# Redesigning an antibody against a nucleotidyltransferase domain-containing protein

The target is a nucleotidyltransferase domain-containing protein from Heliorestis convoluta: MLPYEKDINKIRSQLIEKFNPIDIILFGSCAKKRVRRGSDIDLCIIISTKNKRETTMEMYLAIESDIDIDFVLFTPDEWLTYKEDLTTFAGLIHRTGVSILDRYSEI

The starting antibody Fv, with heavy (HC) and light (LC) chains each numbered sequentially: VH: EVQLVQSGAEVKKPGESLKISCKGSGYDFTGLFTGWVRQMPGKGLEWMGVIFPARSRTRYSPSFQGQVTISADKSISTAYLQWSSLKASDTAMYYCARNPDGDGIVRSGFVLAVWGKGTTVTVSS VL: QSVLTQPPSASGTPGQRVTISCSGSSSFIGRRYIYWYQQLPGTAPKLFIYRNGLRPSGVPDRFSGSKSGTSASLAISGLRSEDEADYYCAANRGGGIPTVFGTGTKVTVL

This is the structural model for those sequences.
């Protein structure tokens, strides 16, 4: 079973329903399968918005989770511009993260 | 200088209405959360609820749902806490607080980082 | 019952180390970041520790936080008279809202 599998899928479902993001990318310790007790869930959200800060705040309000979440938001244009640049945070996430838009599971 | 300025002390009787205020200045009030915390005399801190003024969204603690109303007026950067009918058990200190305005602590979710000085509410016959 | 429980009091003499515990169920404490607030007499709480052990700017490094399994701790090294206050741990209960405060510990400097 993947780290926090049930919790991550519950968060994923709420994000899709409430925000309809273009992509959800799990990164950090959960994506590396190096989770210790007390680790948070790191999610990169690709979403069309005119104000990333307000959208991020609304996500913190609207998404219910028993585990702390860190949200990092990029617009589609930002993501396309920077995801291949290994010197950027977007580049790191693109290299080390896993998309969970379809579902977080082992196939 | 960033600050949260709360309205003055209130002395009320049971059954009266009350609306206390928390004015934010020096930061993006509309884009941050403002939360309310009760502290009864000699007791600990109790989270009451929060407002996100940019989207007019509120969330209440189950213990306070239906007991108080949290609102905001974006045009004057002010959050409100109000009662339609006060009880003696509403006697307490009421703090407003906001989450951080910056990249560091913001990633920790809804931490209440900056606090007002509080409004004392006394409700007695 | 309170979700986060602290001893009601702790004391020390100037220069001593004082440790305050914050206890809860392992399923609650083990899944969440713990925050600490200092409340000086007659004043509003001030954030002293976030994400278990990080200090905001302006908080002295003699304050340290840690978490293991079923409990979190705030340690005050080199205790000073100005540290006499109430200390609260806190965590998010769910929905991303920082909504659970511990029962509080009154620290007395003898």
């Amino acid at each position: 079973m993947l780290p926090y599998e049930k919790d991550i899928n519950k968060i994923r479902s709420q994000l899709i329903e409430k925000f309809n993001p273009i992509d959800i990318i799990l990164f950090g310790s959960c994506a590396k399968k190096r989770v210790r007790r007390g680790s948070d869930i790191d999610l990169c959200i690709i979403i069309s918005t005119k104000n990333k800060r307000e959208t991020t705040m609304e996500m913190y309000l609207a998404i219910e989770s028993d585990i702390d979440i860190d949200f990092v938001l990029f617009t589609p244009d930002e993501w396309l511009t920077y995801k291949e640049d290994l010197t950027t945070f977007a580049g790191l996430i693109h290299r080390t993260g896993v998309s969970i838009l379809d579902r977080y599971s082992e196939i | 200088e960033v600050q949260l300025v709360q309205s003055g002390a209130e002395v009320k009787k049971p059954g009266e209405s009350l609306k206390i205020s928390c004015k934010g200045s020096g930061y993006d009030f509309t884009g941050l959360f403002t939360g309310w915390v009760r502290q009864m005399p000699g007791k600990g801190l109790e989270w009451m609820g929060v407002i996100f003024p940019a989207r007019s969204r509120t969330r209440y603690s189950p213990s306070f749902q239906g007991q108080v109303t949290i609102s905001a007026d974006k045009s004057i950067s002010t959050a409100y806490l109000q009662w339609s009918s006060l009880k003696a058990s509403d006697t307490a200190m009421y703090y407003c607080a906001r989450n951080p305005d910056g990249d560091g602590i913001v990633r920790s979710g809804f931490v209440l980082a900056v606090w007002g000085k509080g409004t004392t509410v006394t409700v007695s016959s | 019952q309170s979700v986060l429980t602290q001893p009601p009091s702790a004391s020390g003499t100037p220069g001593q180390r004082v440790t305050i515990s914050c206890s809860g169920s392992s399923s609650f404490i083990g899944r969440r970041y713990i925050y600490w607030y200092q409340q000086l007499p007659g004043t509003a709480p001030k954030l002293f520790i976030y994400r278990n052990g990080l200090r905001p700017s302006g908080v002295p490094d003699r304050f340290s936080g840690s978490k293991s399994g079923t409990s979190a701790s705030l340690a005050i090294s080199g205790l000073r008279s100005e540290d006499e206050a109430d200390y609260y741990c806190a965590a998010n209960r769910g929905g991303g809202i920082p909504t659970v405060f511990g029962t509080g510990t009154k620290v007395t400097v003898l």

All structures here are computed, and every effect on binding is a prediction that no experiment has tested.

## Design 1: HC G102T

HC Gly102, in CDR-H3, only grazes target Arg53. With G102T, the predicted interaction is essentially undisturbed. Threonine stays just as peripheral, and although HC Val106 picks up contacts with target Met57 and Tyr60, the starting antibody remains the current lead.

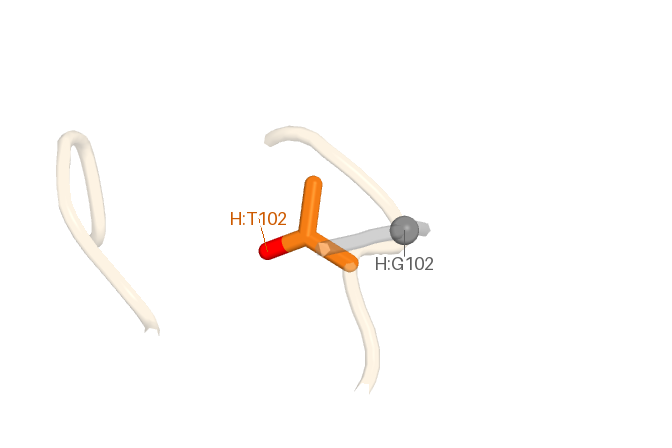
HC G102T, with the old side chain gray and the new one orange; target residues, blue in close-ups, are too distant to appear here. Here and below, any dashes link polar atoms that lie close in one sampled model; the text goes by what most predictions agree on, which may be fewer bonds.

## Design 2: HC R57P and LC G30S

HC Arg57, in CDR-H2, forms a salt bridge with target Glu58 and rests against Leu61. LC Gly30, in CDR-L1, shares a backbone hydrogen bond with target Gly38. The pair is computed to weaken binding and is dropped. No reliable bound arrangement emerges, so neither change can be singled out.

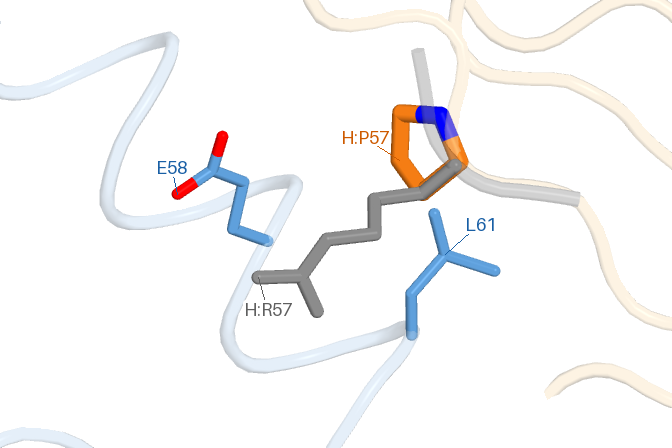
HC R57P beside target Glu58 and Leu61.

## Design 3: HC V106L and G109P

Both positions lie in CDR-H3, where HC Val106 has no consistent target contact and HC Gly109 brushes target Tyr60. This variant's predicted engagement intensifies, making it the current lead.

HC Pro109 now sits against Tyr60, while HC Leu106 still lacks a steady partner. HC Phe52 and Arg55 also gain packing with target Leu61 and Glu54, respectively. Proline may stiffen the loop and offer the aromatic ring a nonpolar surface, though neither change is tested alone.

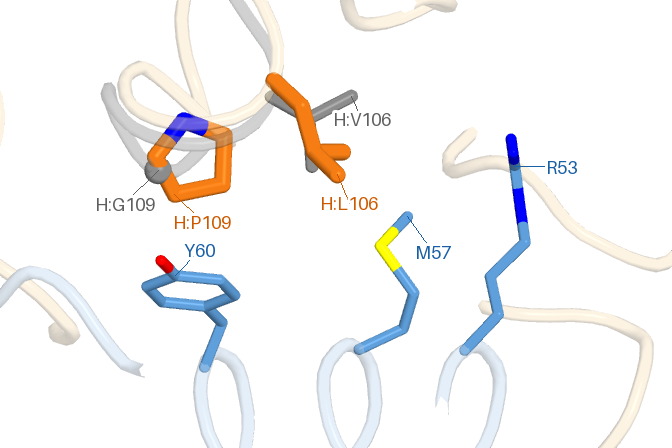
HC V106L and G109P with target Arg53, Met57 and Tyr60.

## Design 4: HC R107K

HC Arg107, in CDR-H3, lies against target Asp70 and forms a salt bridge with it. Predicted affinity for R107K is about the same, and arginine stays. Lysine keeps the charge but scarcely reaches Asp70, suggesting that this particular bridge is dispensable.

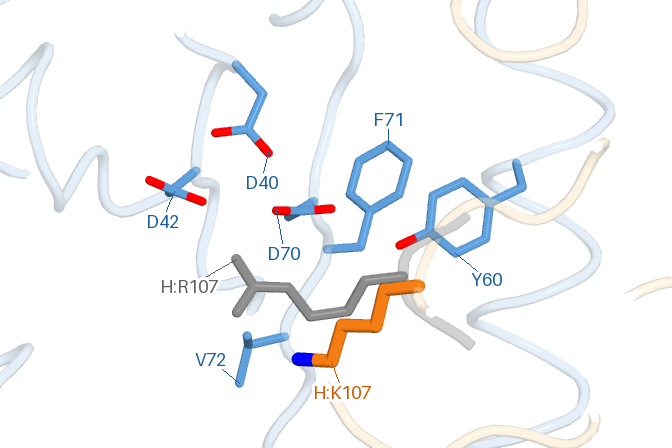
HC R107K near target Asp40, Asp42, Tyr60 and Asp70.

## Design 5: HC R57I and P109F

HC Arg57 pairs with target Glu58 and touches Leu61, while HC Pro109 leans on target Tyr60. In this variant, modeled recognition is poorer than in the current lead.

Isoleucine touches Glu58 and Leu61 but cannot form a salt bridge. The new phenylalanine finds no stable contact, and neighboring HC Phe110 loses Leu61. Lost polarity, excess bulk in CDR-H3 or both could be responsible.

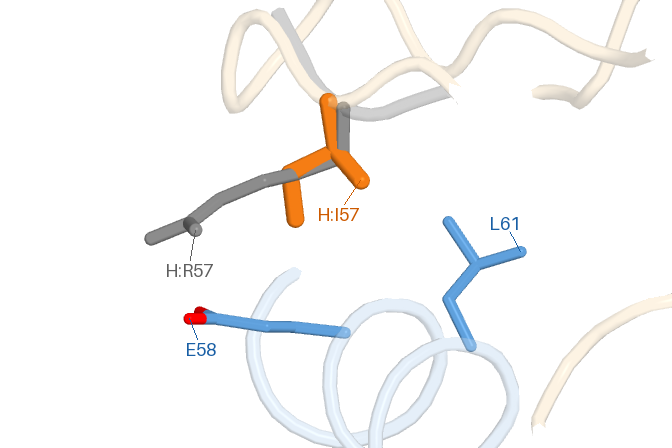
HC R57I beside target Glu58 and Leu61.

## Design 6: HC A54H

HC Ala54, in CDR-H2, nestles against target Glu54. A54H is predicted to be unfavorable for binding. Histidine adds a hydrogen bond to that glutamate, but HC Arg55 loses its packing and salt bridge there, and LC Tyr33 loses its hydrogen bond to target Asp40. The larger side chain seems to displace more than it contributes.

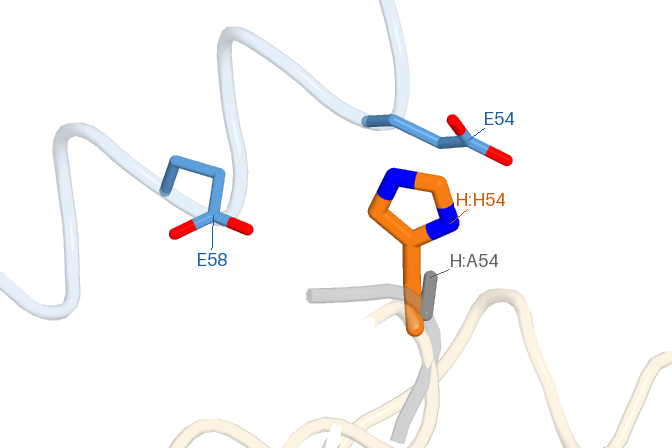
HC A54H with target Glu54 and Glu58.

## Design 7: HC G31K and F110D

HC Gly31, in CDR-H1, skims target Arg53 and Met57, while HC Phe110, in CDR-H3, presses against target Tyr60 and Leu61. With these changes, the modeled interaction is undermined.

The lysine lies along Arg53, and the aspartate ends up near the like-charged target Asp68. HC Phe52 also loses Leu61. Trading aromatic packing for repulsion is a plausible cost, but the lysine may share the blame.

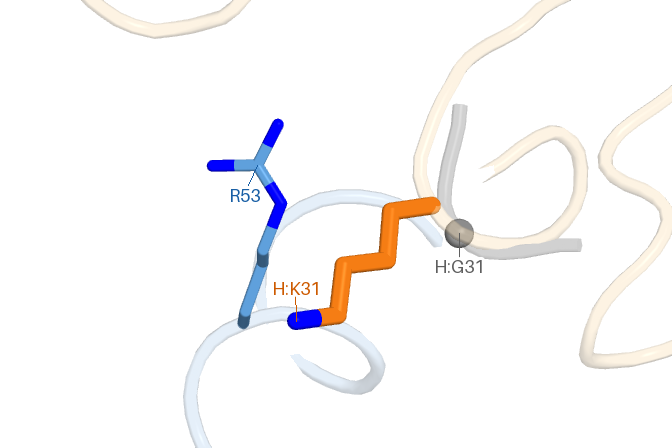
HC G31K beside target Arg53.

## Design 8: LC Y33M

LC Tyr33, in CDR-L1, rests on target Asp40 and Asp68, hydrogen bonding to the first and, through its backbone, to the second. Y33M is computed to bind more weakly. Methionine keeps only the packing against Asp40, which suggests that this acidic patch needs a partner able to donate hydrogen bonds.

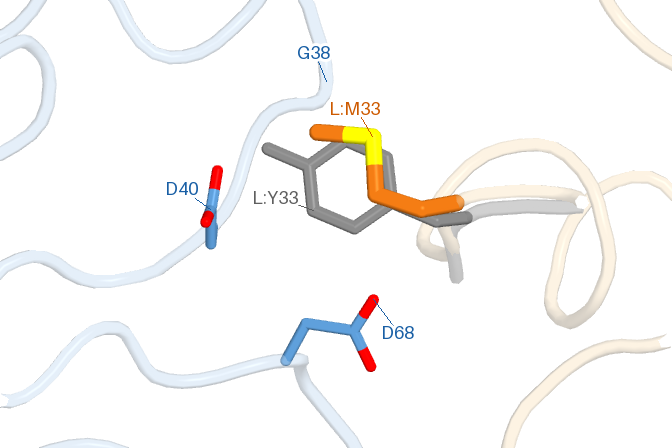
LC Y33M with target Gly38, Asp40 and Asp68.

## Design 9: HC R59F

HC Arg59, in CDR-H2, hydrogen bonds to the backbone of target Leu61 and forms a salt bridge with Glu64. The R59F variant's engagement is expected to fade. Phenylalanine only brushes Leu61, and its uncharged ring can replace neither polar interaction, which probably accounts for the decline.

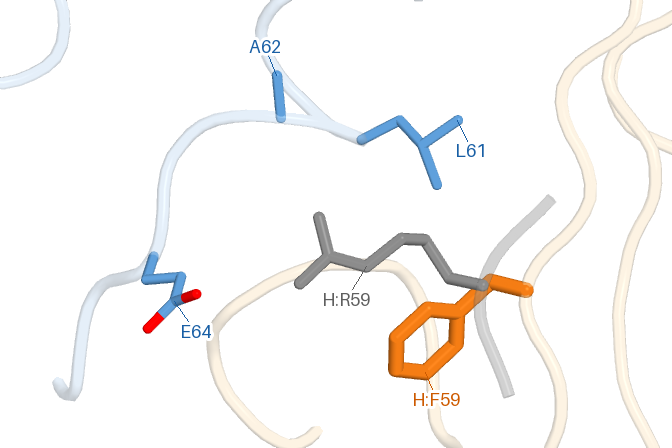
HC R59F near target Leu61, Ala62 and Glu64.

## Design 10: HC F33W

HC Phe33, in CDR-H1, fits against Met57, Tyr60 and Leu61 on a target helix. Predicted affinity for F33W is severely compromised. The variant cannot be placed on the target with confidence, so its contacts are unknown. Tryptophan may simply be too large for this hydrophobic site.

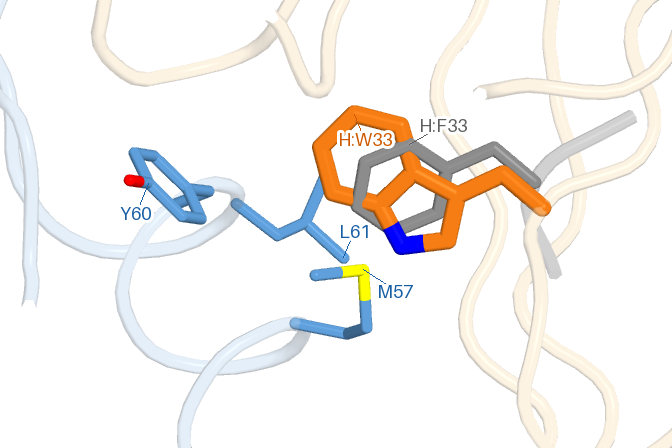
HC F33W with target Met57, Tyr60 and Leu61.

## Design 11: LC R51H and G94K

LC Arg51, in CDR-L2, forms salt bridges with target Asp40 and Asp70. LC Gly94, in CDR-L3, lightly touches target Ser65 and Asp68. Modeled recognition is far poorer than in the current lead.

The model yields no trustworthy complex. The shorter, mostly neutral histidine may forfeit the bridges, or lysine may crowd the target loop, but the two effects cannot be separated.

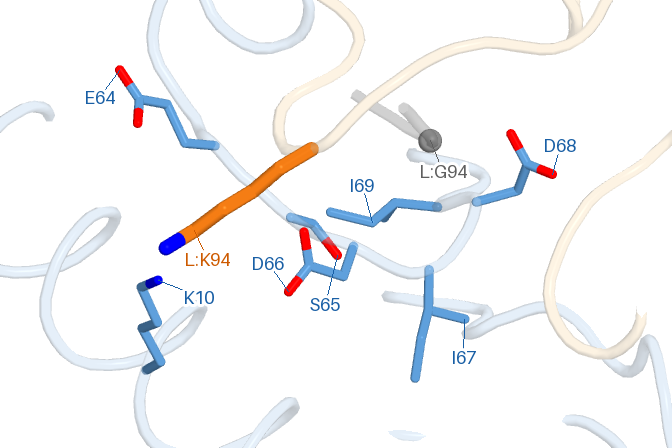
LC G94K, overlaid on the current lead's pose, near target Lys10 and Glu64 through Ile69.

## Design 12: HC F52I

HC Phe52, in CDR-H2, spans target Glu54, Met57 and Leu61. F52I is predicted to be strongly unfavorable for binding. Isoleucine retains Met57 and Leu61 but loses Glu54. That alone hardly explains so large a drop, although a flat ring may cover the helix better than a branched side chain.

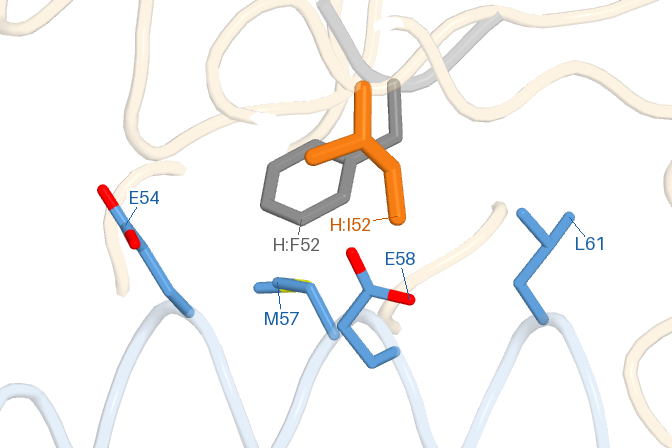
HC F52I with target Glu54, Met57, Glu58 and Leu61.

## Design 13: HC R57S

HC Arg57 still bridges to target Glu58 and contacts Leu61. Due to R57S, the predicted interaction is reinforced, and this becomes the current lead.

Serine hydrogen bonds to Glu58, and HC Phe52 gains packing against that same residue. A small polar side chain may let the loop settle while providing a bond that isoleucine and proline cannot. The explanation is incomplete, since HC Arg55 loses packing with target Glu54 and CDR-L1 loses two hydrogen bonds to the target's backbone.

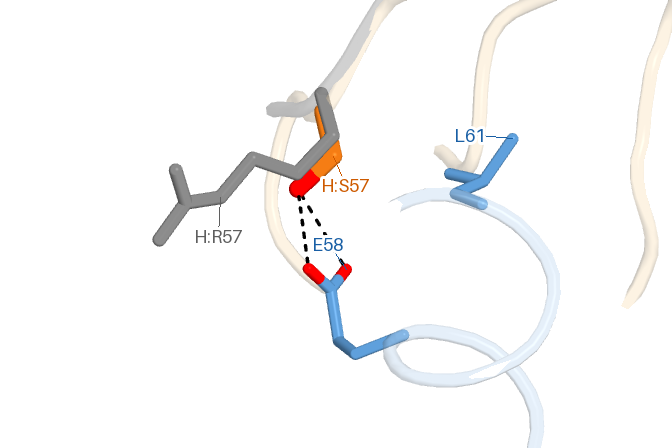
HC R57S beside target Glu58 and Leu61.

## Design 14: LC G30E

LC Gly30 now makes only glancing contact with target Arg37 and Gly38. G30E is computed to tighten binding and joins the current lead. Glutamate lies against Arg37, supplying a side chain where there was none. Their opposite charges probably help, although no salt bridge appears in the model.

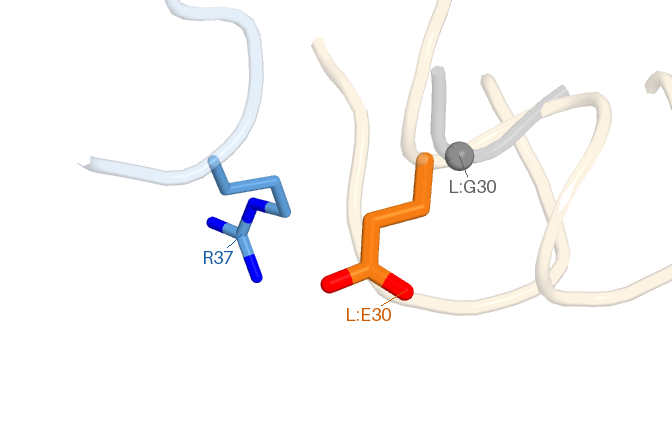
LC G30E beside target Arg37.

## Design 15: HC A54T

HC Ala54 sets its methyl group against target Glu54. Expected affinity for A54T is sharply reduced. Threonine keeps that contact, and salt bridges even form from HC Asp101 to target Arg53 and from LC Arg51 to target Asp70. The contacts do not explain the result, but together with A54H it suggests little tolerance for anything larger than alanine.

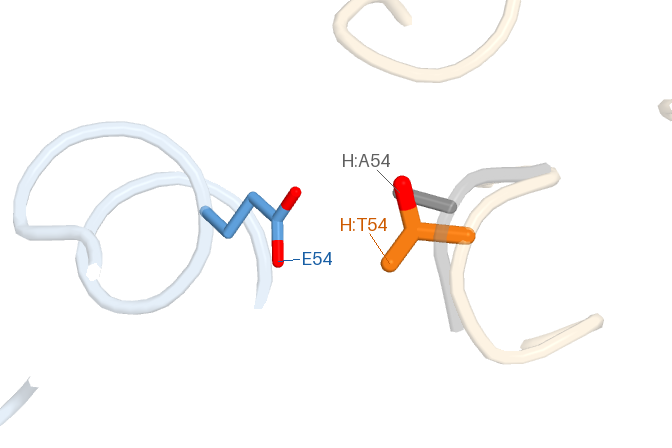
HC A54T beside target Glu54.

## Design 16: LC Y33R

LC Tyr33 now hydrogen bonds to the backbone of target Gly38 as well as engaging Asp40 and Asp68. In the Y33R variant, predicted recognition roughly equals that of the current lead, so tyrosine stays. Arginine forms a salt bridge with Asp40 and rests on Asp68, apparently compensating for the lost hydrogen bonds in a way methionine cannot.

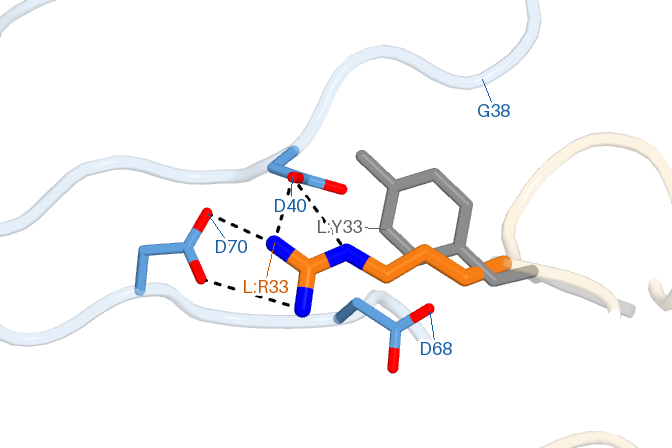
LC Y33R with target Gly38, Asp40, Asp68 and Asp70.

## Design 17: HC F52N and LC G95P

HC Phe52 covers target Glu54, Met57 and Glu58, while LC Gly95, in CDR-L3, shares a backbone hydrogen bond with target Ser65. The pair is predicted to be unfavorable for binding.

Asparagine keeps Met57 and hydrogen bonds to Glu58 but loses Glu54. Proline exchanges the Ser65 bond for packing with target Tyr60 and Ile69, and HC Arg107 loses its bridge to target Asp70. A cost for removing the ring would agree with F52I, though either change could contribute.

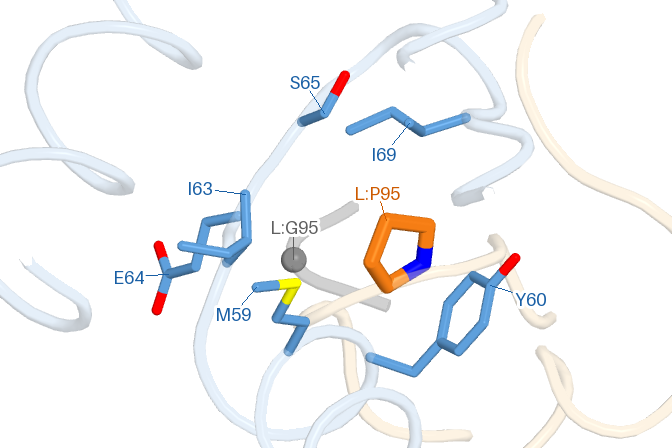
LC G95P near target Tyr60, Ser65 and Ile69.

## The final design: HC R57S, V106L and G109P with LC G30E

Design 14 is the best overall. Its predicted binding is far better than the starting antibody's, with moderate confidence in the modeled interface.

Its sequence is: VH: EVQLVQSGAEVKKPGESLKISCKGSGYDFTGLFTGWVRQMPGKGLEWMGVIFPARSSTRYSPSFQGQVTISADKSISTAYLQWSSLKASDTAMYYCARNPDGDGILRSPFVLAVWGKGTTVTVSS VL: QSVLTQPPSASGTPGQRVTISCSGSSSFIERRYIYWYQQLPGTAPKLFIYRNGLRPSGVPDRFSGSKSGTSASLAISGLRSEDEADYYCAANRGGGIPTVFGTGTKVTVL

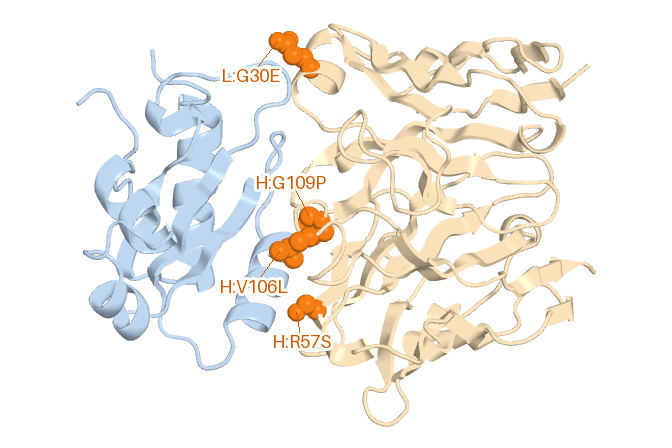
The final complex, with the target pale blue, the antibody pale orange, and the side chains of HC R57S, V106L, G109P and LC G30E as orange spheres.

## What this target wants from a binder

The predictions favor nonpolar cover for the target helix bearing Met57, Tyr60 and Leu61. HC Phe33, Phe52 and Phe110 provide it, along with HC Pro109, whose benefit is seen only together with HC Leu106. Around that patch, they favor a small HC Ala54 against target Glu54, a short polar HC Ser57 at target Glu58, and HC Arg59 bonding to the target's backbone.

The target's loops appear to want complementary polar partners. LC position 33 accepts tyrosine or arginine facing target Asp40 and Asp68, and LC Glu30 suits target Arg37. LC Arg31, Arg32 and Arg51 and HC Arg107 pair with target aspartates, with lysine tolerated at the last position.

The models argue against enlarging HC Phe33 or Ala54, removing the ring of HC Phe52, or putting nonpolar side chains in place of HC Arg59 or LC Tyr33. More tentatively, they discourage adding negative charge near target Asp68.